Interviewer: What is the target?

Designer: A bacterial response regulator with a CheY-like receiver domain and a DNA-binding domain, though our sequence may cover only one. The site is a largely hydrophobic surface of helices, strands and loops. Every structure and outcome here is computed, not measured.

Interviewer: The target reads: MPTKYPCGVRAKVTNPRKRITILLAEDTIADQSLMKQALKISRILNNLYIVNDGEELLDYLHRRHQYSDIASSPRPDLILLDWHLPKIDGPEVLQAIKADSNLRRIPIVVLTSSSSEQDIRRSYELGASSYFIKPMTFDALVEAVNTLGEYWFHIVELPPANGNA

The starting binder reads: MLTKKEKYKKLKEKIDKMADEFAEYFGAKLDDPDYVPSQQQIILFILFLIFMAWARNFLERLMEEEEEEEEEEEEQ

The two are predicted to dock like this:
């Protein structure tokens, strides 16, 4: 063993500078700006790349046209895919990505305004890793916030603040 | 009984509080040299941040629409 043993101060190599590349397919400028702002203030080091429609998304992933230079269009670690995109729609794009053995391993989160079980089921059948339902009404947002508030402590392994009261 | 605008503001305050608590907790975990989050945990943290930003912006639009309706009614 040529290297150091773990000790109290340096028990293991940390990974604080690991930068995640995120590719967002979203045609709405307001939503693009919102994502830029949210990720800019994030404590997670990230690079955000944005395409405006399904055709650009596939060109990006297949290194076509303006996306041929990998230095300016790096492989994403995560794709955020709007379910409704101009030119080539979200379901068609998802199907194309999952059919490609080089691309299908990239996790894809579908962004949708639809809460229908059919659309959600279809997204998973096409290979989506997860979905995010854009709340389109105040009541839907209330429900999502309450549900997320109860659940996220279990995802991040936090103990409840006051037990099971 | 709360007005629509008051309900929107109250929910936005709850969202802002949740976002602050999450950011403080997650920041403390990232500062812990023994914590190595999985890729799945990092993705979930990113999705949580995106949800909070979306929710905050959606409520702001609803409140702006309510103000515009009030101004139009006053001008009539």
């Amino acid at each position: 063993m040529p290297t150091k043993y773990p000790c109290g101060v340096r028990a293991k190599v940390t990974n604080p500078r690991k930068r995640i590349t995120i590719l967002l397919a979203e045609d709405t400028i307001a939503d693009q700006s919102l994502m830029k702002q949210a990720l800019k203030i994030s404590r997670i080091l990230n690079n955000l790349y944005i395409v405006n429609d399904g055709e650009e998304l596939l060109d990006y992933l297949h290194r076509r046209h303006q996306y041929s230079d990998i230095a300016s269009s790096p492989r994403p670690d995560l794709i955020l895919l709007d379910w409704h995109l101009p030119k080539i729609d979200g379901p068609e794009v998802l199907q194309a990505i999952k059919a490609d053995s080089n691309l299908r391993r990239i996790p894809i989160v579908v962004l949708t305004s639809s809460s229908s079980e059919q659309d959600i089921r279809r997204s998973y059948e096409l290979g989506a890793s997860s979905y995010f339902i854009k709340p389109m009404t105040f009541d839907a947002l209330v429900e999502a916030v309450n549900t997320l508030g109860e659940y996220w402590f279990h995802i991040v392994e936090l103990p409840p603040a006051n037990g099971n009261a | 009984m709360l007005t629509k605008k008051e309900k929107y503001k109250k929910l936005k305050e709850k969202i802002d509080k949740m976002a602050d608590e999450f950011a403080e907790y997650f920041g403390a975990k990232l500062d812990d040299p023994d914590y190595v989050p999985s890729q799945q945990q990092i993705i979930l943290f990113i999705l949580f941040l995106i949800f909070m930003a979306w929710a905050r912006n959606f409520l702001e639009r609803l409140m702006e629409e309510e103000e515009e309706e009030e101004e139009e009614e006053e001008e009539q």

What does the first step, Phe22Met + Tyr35Lys + Phe45Met, do?

Designer: It is predicted to be tolerated, with no real change, so the start remains the template, our best design so far. Met22 keeps the contact with target Trp152, Met45 leans more on target Ile44, and binder position 35 stays off the interface.

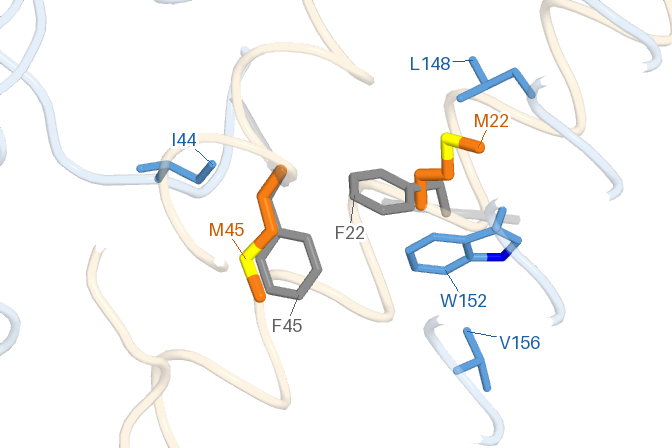
Phe22Met and Phe45Met near target Ile44 and Trp152, with old side chains gray, new ones orange and target residues blue. The close-ups each come from a single predicted structure, whose polar contacts are dashed; some don't hold up in repeat predictions, and the text doesn't count them.

Interviewer: And Val36Glu + Met52Pro + Phe58Trp?

Designer: The predicted effect is strongly negative, with no reliable complex. Binder Met52 and Phe58 had covered target Leu148, Met136 and Thr137. Proline may disrupt the second helix, but the replacements are not separated.

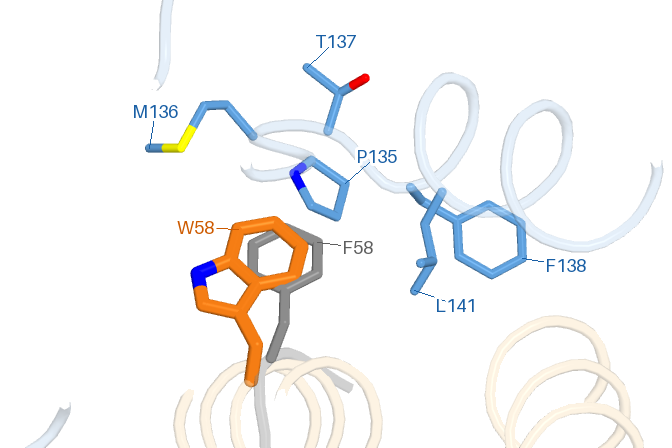
Phe58Trp laid onto the earlier pose, beside target Met136 and Thr137.

Interviewer: What about Leu30Ile + Phe48Ile + Phe51Glu?

Designer: This is predicted to be advantageous and becomes the template. Ile30 trades target Arg43 for Arg17, making a backbone hydrogen bond. Ile48 keeps target Trp152 and exchanges Leu148 for Ile155. Glu51 retains target Phe132 and Leu148 but gives up Leu141, Ala144 and Val145. A charge in such greasy surroundings is surprising, and no single replacement can take the credit.

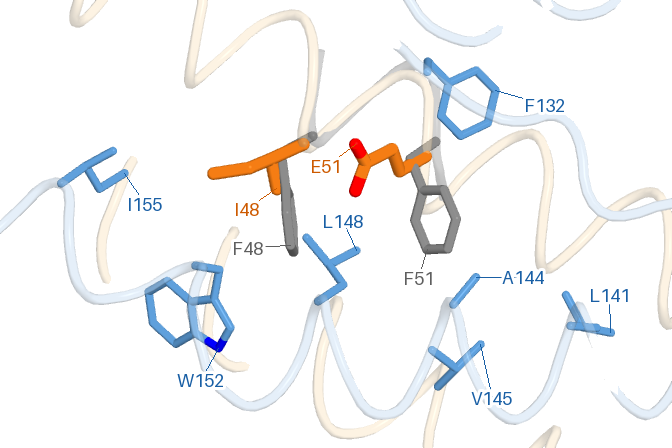
Phe51Glu and Phe48Ile among target Phe132, Leu148, Trp152 and Ile155.

Interviewer: How does Glu21Asn + Gln39Asp + Phe58Tyr fare?

Designer: Its predicted effect is negative. Tyr58 adds a hydrogen bond to the backbone of target Met136 but loses Pro135. Asn21 only grazes target Trp152, and Asp39 leaves target Pro107. The lost packing may outweigh the new bond.

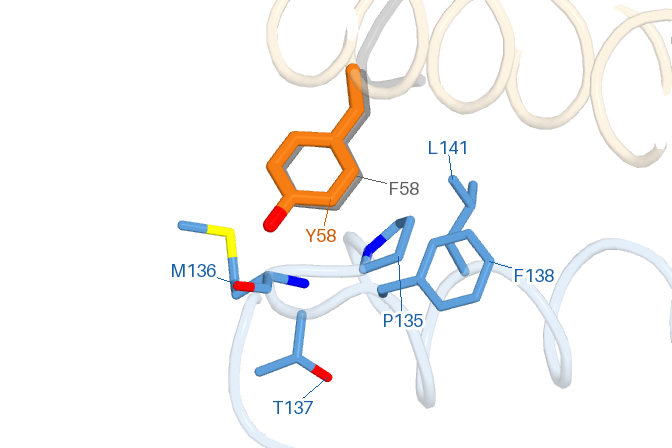
Phe58Tyr beside target Pro135, Met136 and Thr137.

Interviewer: And Tyr25Leu alone?

Designer: The predicted effect is neutral, and the template stays. Leucine lies against target Trp152 and Val156 as tyrosine did, suggesting that a ring is dispensable here.

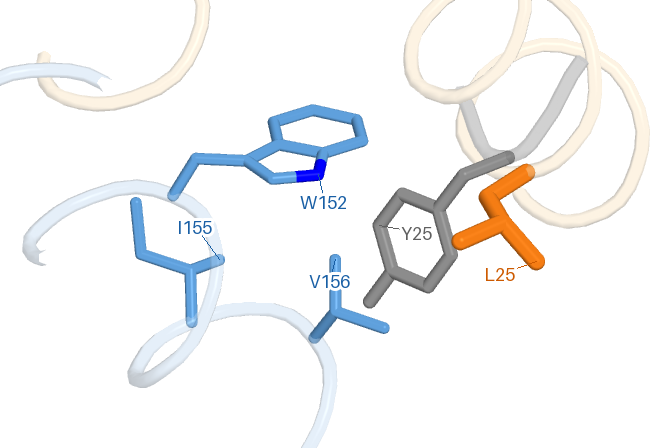
Tyr25Leu beside target Trp152 and Val156.

Interviewer: What comes of Tyr25His + Ile43Leu + Glu51Pro?

Designer: It is predicted to be severely damaging, leaving no trustworthy pose. All three original residues touched the target, with binder Ile43 on target Leu78 and Pro107. A mid-helix proline facing target Phe132 and Leu148 is one suspect.

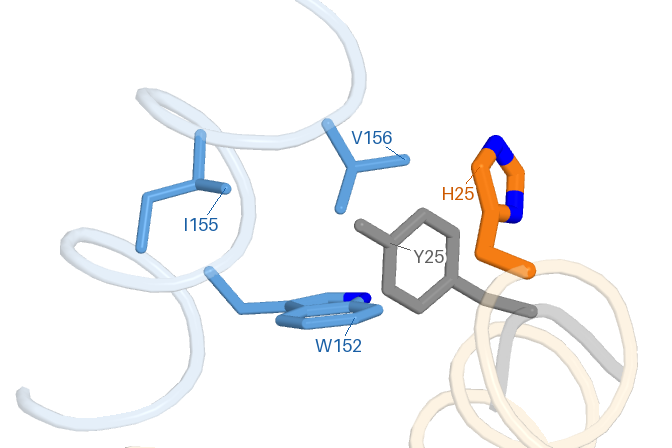
Tyr25His near target Trp152 and Val156.

Interviewer: Leu11Arg + Asp34Glu + Glu51Gly?

Designer: The predicted effect is again very negative, without a credible complex. Binder Leu11 sat among target Phe138, Leu141, Val142 and Val145, which probably suit arginine's charge poorly. Glycine also strips away the side chain at binder position 51.

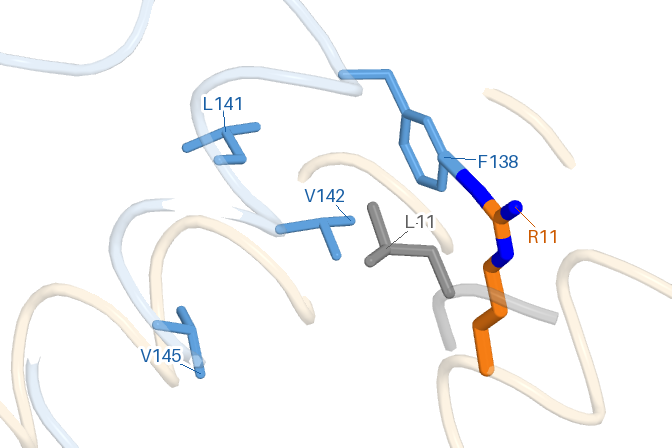
Leu11Arg among target Phe138, Leu141, Val142 and Val145.

Interviewer: What happens with Asp34Glu + Leu44Ala + Ile50Pro?

Designer: This is predicted to be tolerated, level with the template, which stays. Glu34 is off the interface, and Ala44 still reaches target Ile155. Pro50 keeps target Met35 while swapping Leu80 and Phe132 for Ala38 and Leu39. Binder Gln40 and Gln41 pick up target Ile155, perhaps compensating. So this helix can accept a proline in the model.

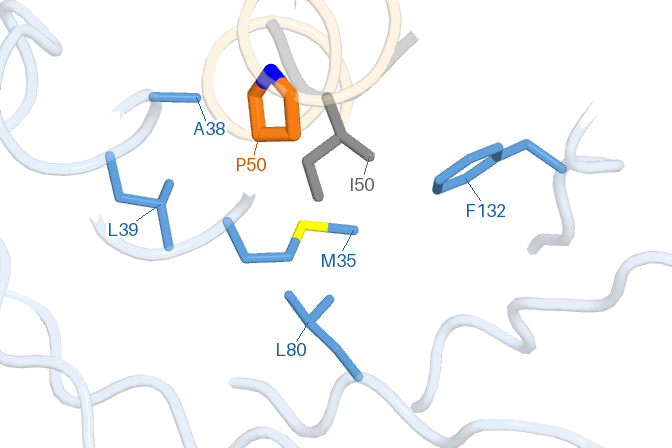
Ile50Pro near target Met35, Ala38, Leu39 and Phe132.

Interviewer: And Trp54Tyr?

Designer: The predicted effect is positive, giving a new template. Both rings touch target Asp31, Leu34, Met35, Phe132 and Lys134, so the contacts do not explain the gain. A smaller ring with a hydroxyl may suit this partly polar pocket.

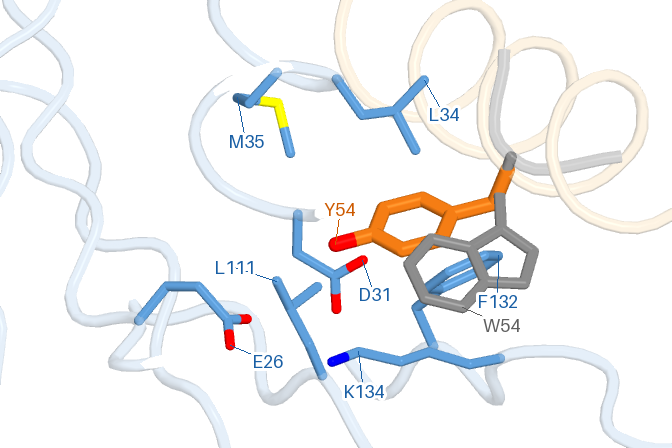
Trp54Tyr among target Asp31, Leu34, Met35, Phe132 and Lys134.

Interviewer: How about Lys7Arg + Ile30Val + Leu62Gln?

Designer: That is predicted to be highly damaging. Arg7 gains packing against target Phe138, but polar Gln62 loses the leucine's contact with that ring. Val30 also lacks the backbone hydrogen bond to target Arg17. Either loss could matter.

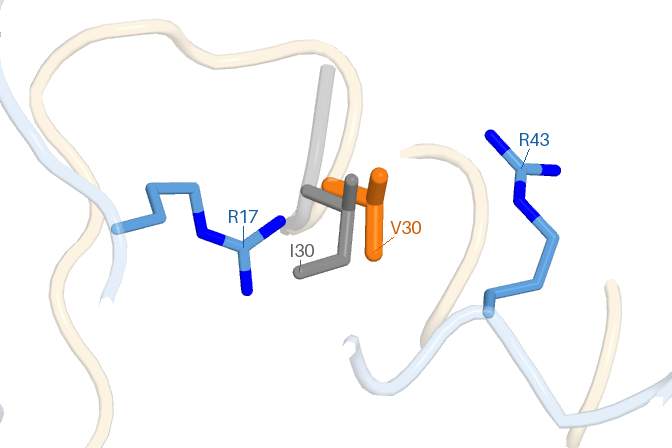
Ile30Val near target Arg17 and Arg43.

Interviewer: Gly27Asn + Ala53Gly + Phe58Met?

Designer: The predicted effect is sharply negative, and no dependable pose emerges. Binder Ala53 rested on target Leu34, and binder Phe58 spanned target Pro135, Met136, Thr137 and Leu141. Losing both methyl group and ring may loosen this part of the helix.

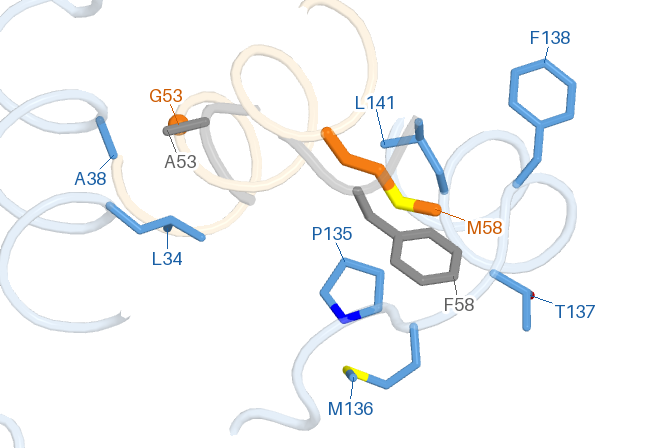
Phe58Met and Ala53Gly near target Leu34, Pro135, Met136 and Leu141.

Interviewer: What does Lys29Glu + Ile48Met + Met52Phe bring?

Designer: It is predicted to be damaging. Glu29 loses a faint contact with target Arg17. Met48 moves from target Trp152 to Leu148, which binder position 52 still touches, so crowding is possible.

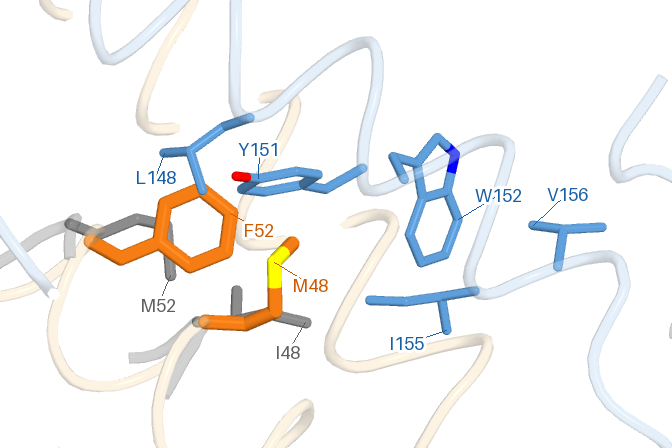
Ile48Met and Met52Phe near target Leu148 and Trp152.

Interviewer: And Ala53Arg + Tyr54Trp + Leu59Gln?

Designer: A large negative effect is predicted. Arg53 adds a hydrogen bond to target Gln37, and Trp54 adds target Pro135. However, tryptophan was already the less favored ring, and Gln59 puts a polar group against target Leu141, which may cost more.

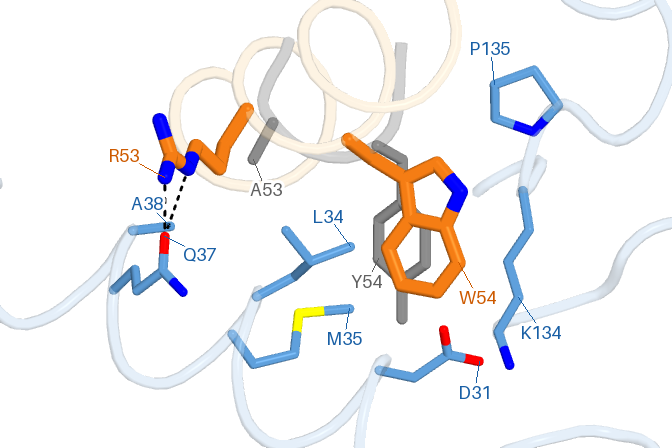
Tyr54Trp and Ala53Arg near target Leu34, Gln37 and Pro135.

Interviewer: What of Ile30Leu + Glu51Phe + Met52Leu?

Designer: The step is predicted to be very damaging. Phe51 regains target Leu141, Ala144 and Val145, and Leu52 keeps target Leu148. But Leu30 loses the bond to target Arg17, and binder Ile46 and Ile50 leave target Leu78 and Leu80. The bulky ring might prop the helix away from them.

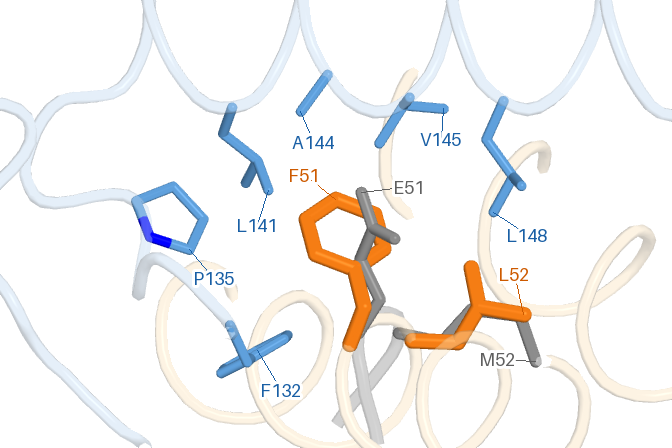
Glu51Phe and Met52Leu near target Phe132, Leu141, Val145 and Leu148.

Interviewer: And Ala53Gly by itself?

Designer: The predicted effect is strongly negative. Contact with target Leu34 fades, and binder Ile30 loses its bond to target Arg17. The methyl group probably supplies both packing and helix stability. This replacement could account for the earlier setback that included it.

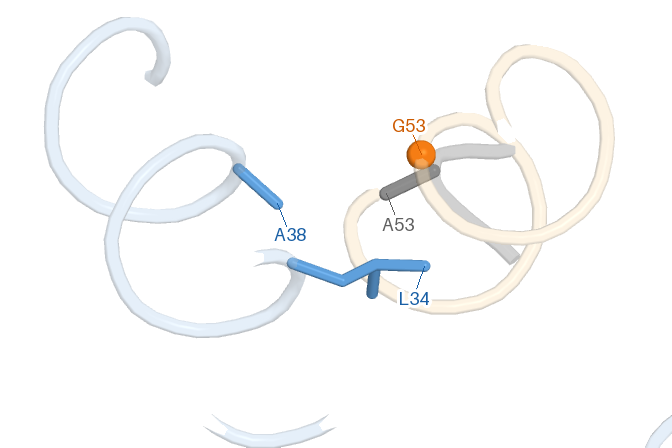
Ala53Gly beside target Leu34 and Ala38.

Interviewer: How does Glu21Lys + Phe22Tyr + Leu59Glu turn out?

Designer: It is predicted to be heavily damaging. Lys21 and Tyr22 both touch target Trp152, but Glu59 abandons target Leu141, plausibly because charge suits it poorly. The binder shifts, losing the bond to target Arg17 while its Asp20 forms a salt bridge with target Arg43.

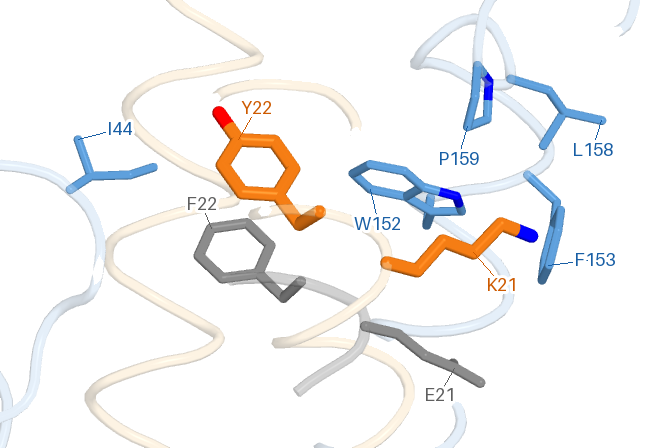
Glu21Lys and Phe22Tyr near target Trp152, with the old binder laid onto the new pose.

Interviewer: Glu21Gln + Gln39Asn + Tyr54Gly?

Designer: The predicted effect is deeply negative, with no convincing complex. Binder positions 21 and 39 only brushed the target, so the likeliest cause is removing the ring between target Met35 and Phe132.

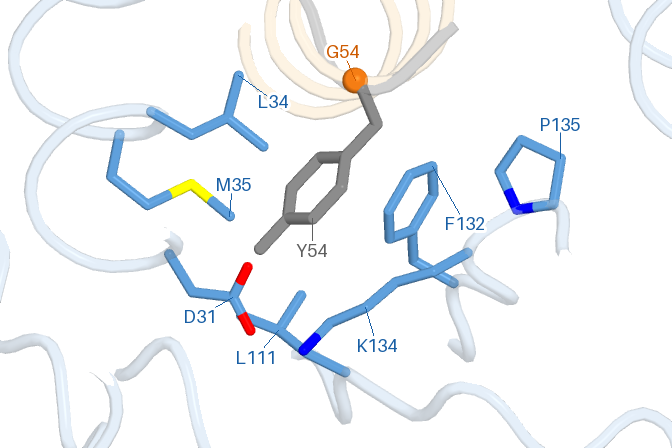
Tyr54Gly among target Leu34, Met35, Phe132 and Lys134.

Interviewer: And Phe22Ala + Asn57Ala + Glu74Gly?

Designer: This is predicted to be advantageous and becomes the template. Ala22 still touches target Trp152, Ala57 moves from target Leu34 to Gln37 and Ala38, and Gly74 makes no steady contact. The pose shifts: binder Ala19, Asp20 and Ala23 engage target Arg43, and the bond to target Arg17 goes. Smaller side chains may let the helices settle differently. The Asp20 salt bridge also appeared in a damaging step, so it is no guarantee.

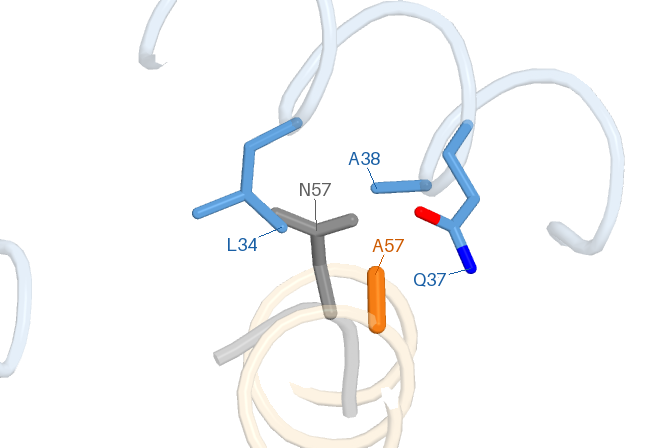
Asn57Ala near target Leu34, Gln37 and Ala38, with the old binder laid onto the new pose.

Interviewer: Which design is best overall?

Designer: That one, carrying Phe22Ala + Leu30Ile + Phe48Ile + Phe51Glu + Trp54Tyr + Asn57Ala + Glu74Gly. It is predicted to be far better than the start, with a confidently modelled interface.

Its sequence is: MLTKKEKYKKLKEKIDKMADEAAEYFGAKIDDPDYVPSQQQIILFILILIEMAYARAFLERLMEEEEEEEEEEGEQ

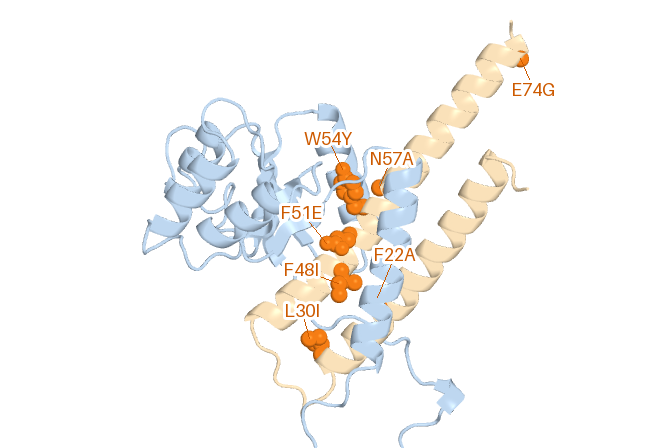
The whole final complex, target pale blue and binder pale orange, with side chains that differ from the start as orange spheres.

Interviewer: So what does this target want from a binder?

Designer: The predictions favor hydrophobic cover for target Phe138, Leu141 and Val145, supplied by binder Leu11, Ile15, Phe58, Leu59 and Leu62. Binder Ile43, Ile46, Leu47 and Ile50 extend that cover, while position 25 takes tyrosine or leucine against target Trp152.

The clearest preferences, each from a single replacement, are tyrosine over tryptophan at binder position 54 and alanine over glycine at 53. Binder Ile30, Ile48 and Glu51 are favored as a group, as are Ala22 and Ala57 alongside Gly74.

On evidence from combined replacements, avoid polar or charged residues at binder positions 11, 59 and 62, glycine at 51 or 54, and proline at 51 or 52. Extra bulk or another hydrogen bond does not by itself improve predicted binding.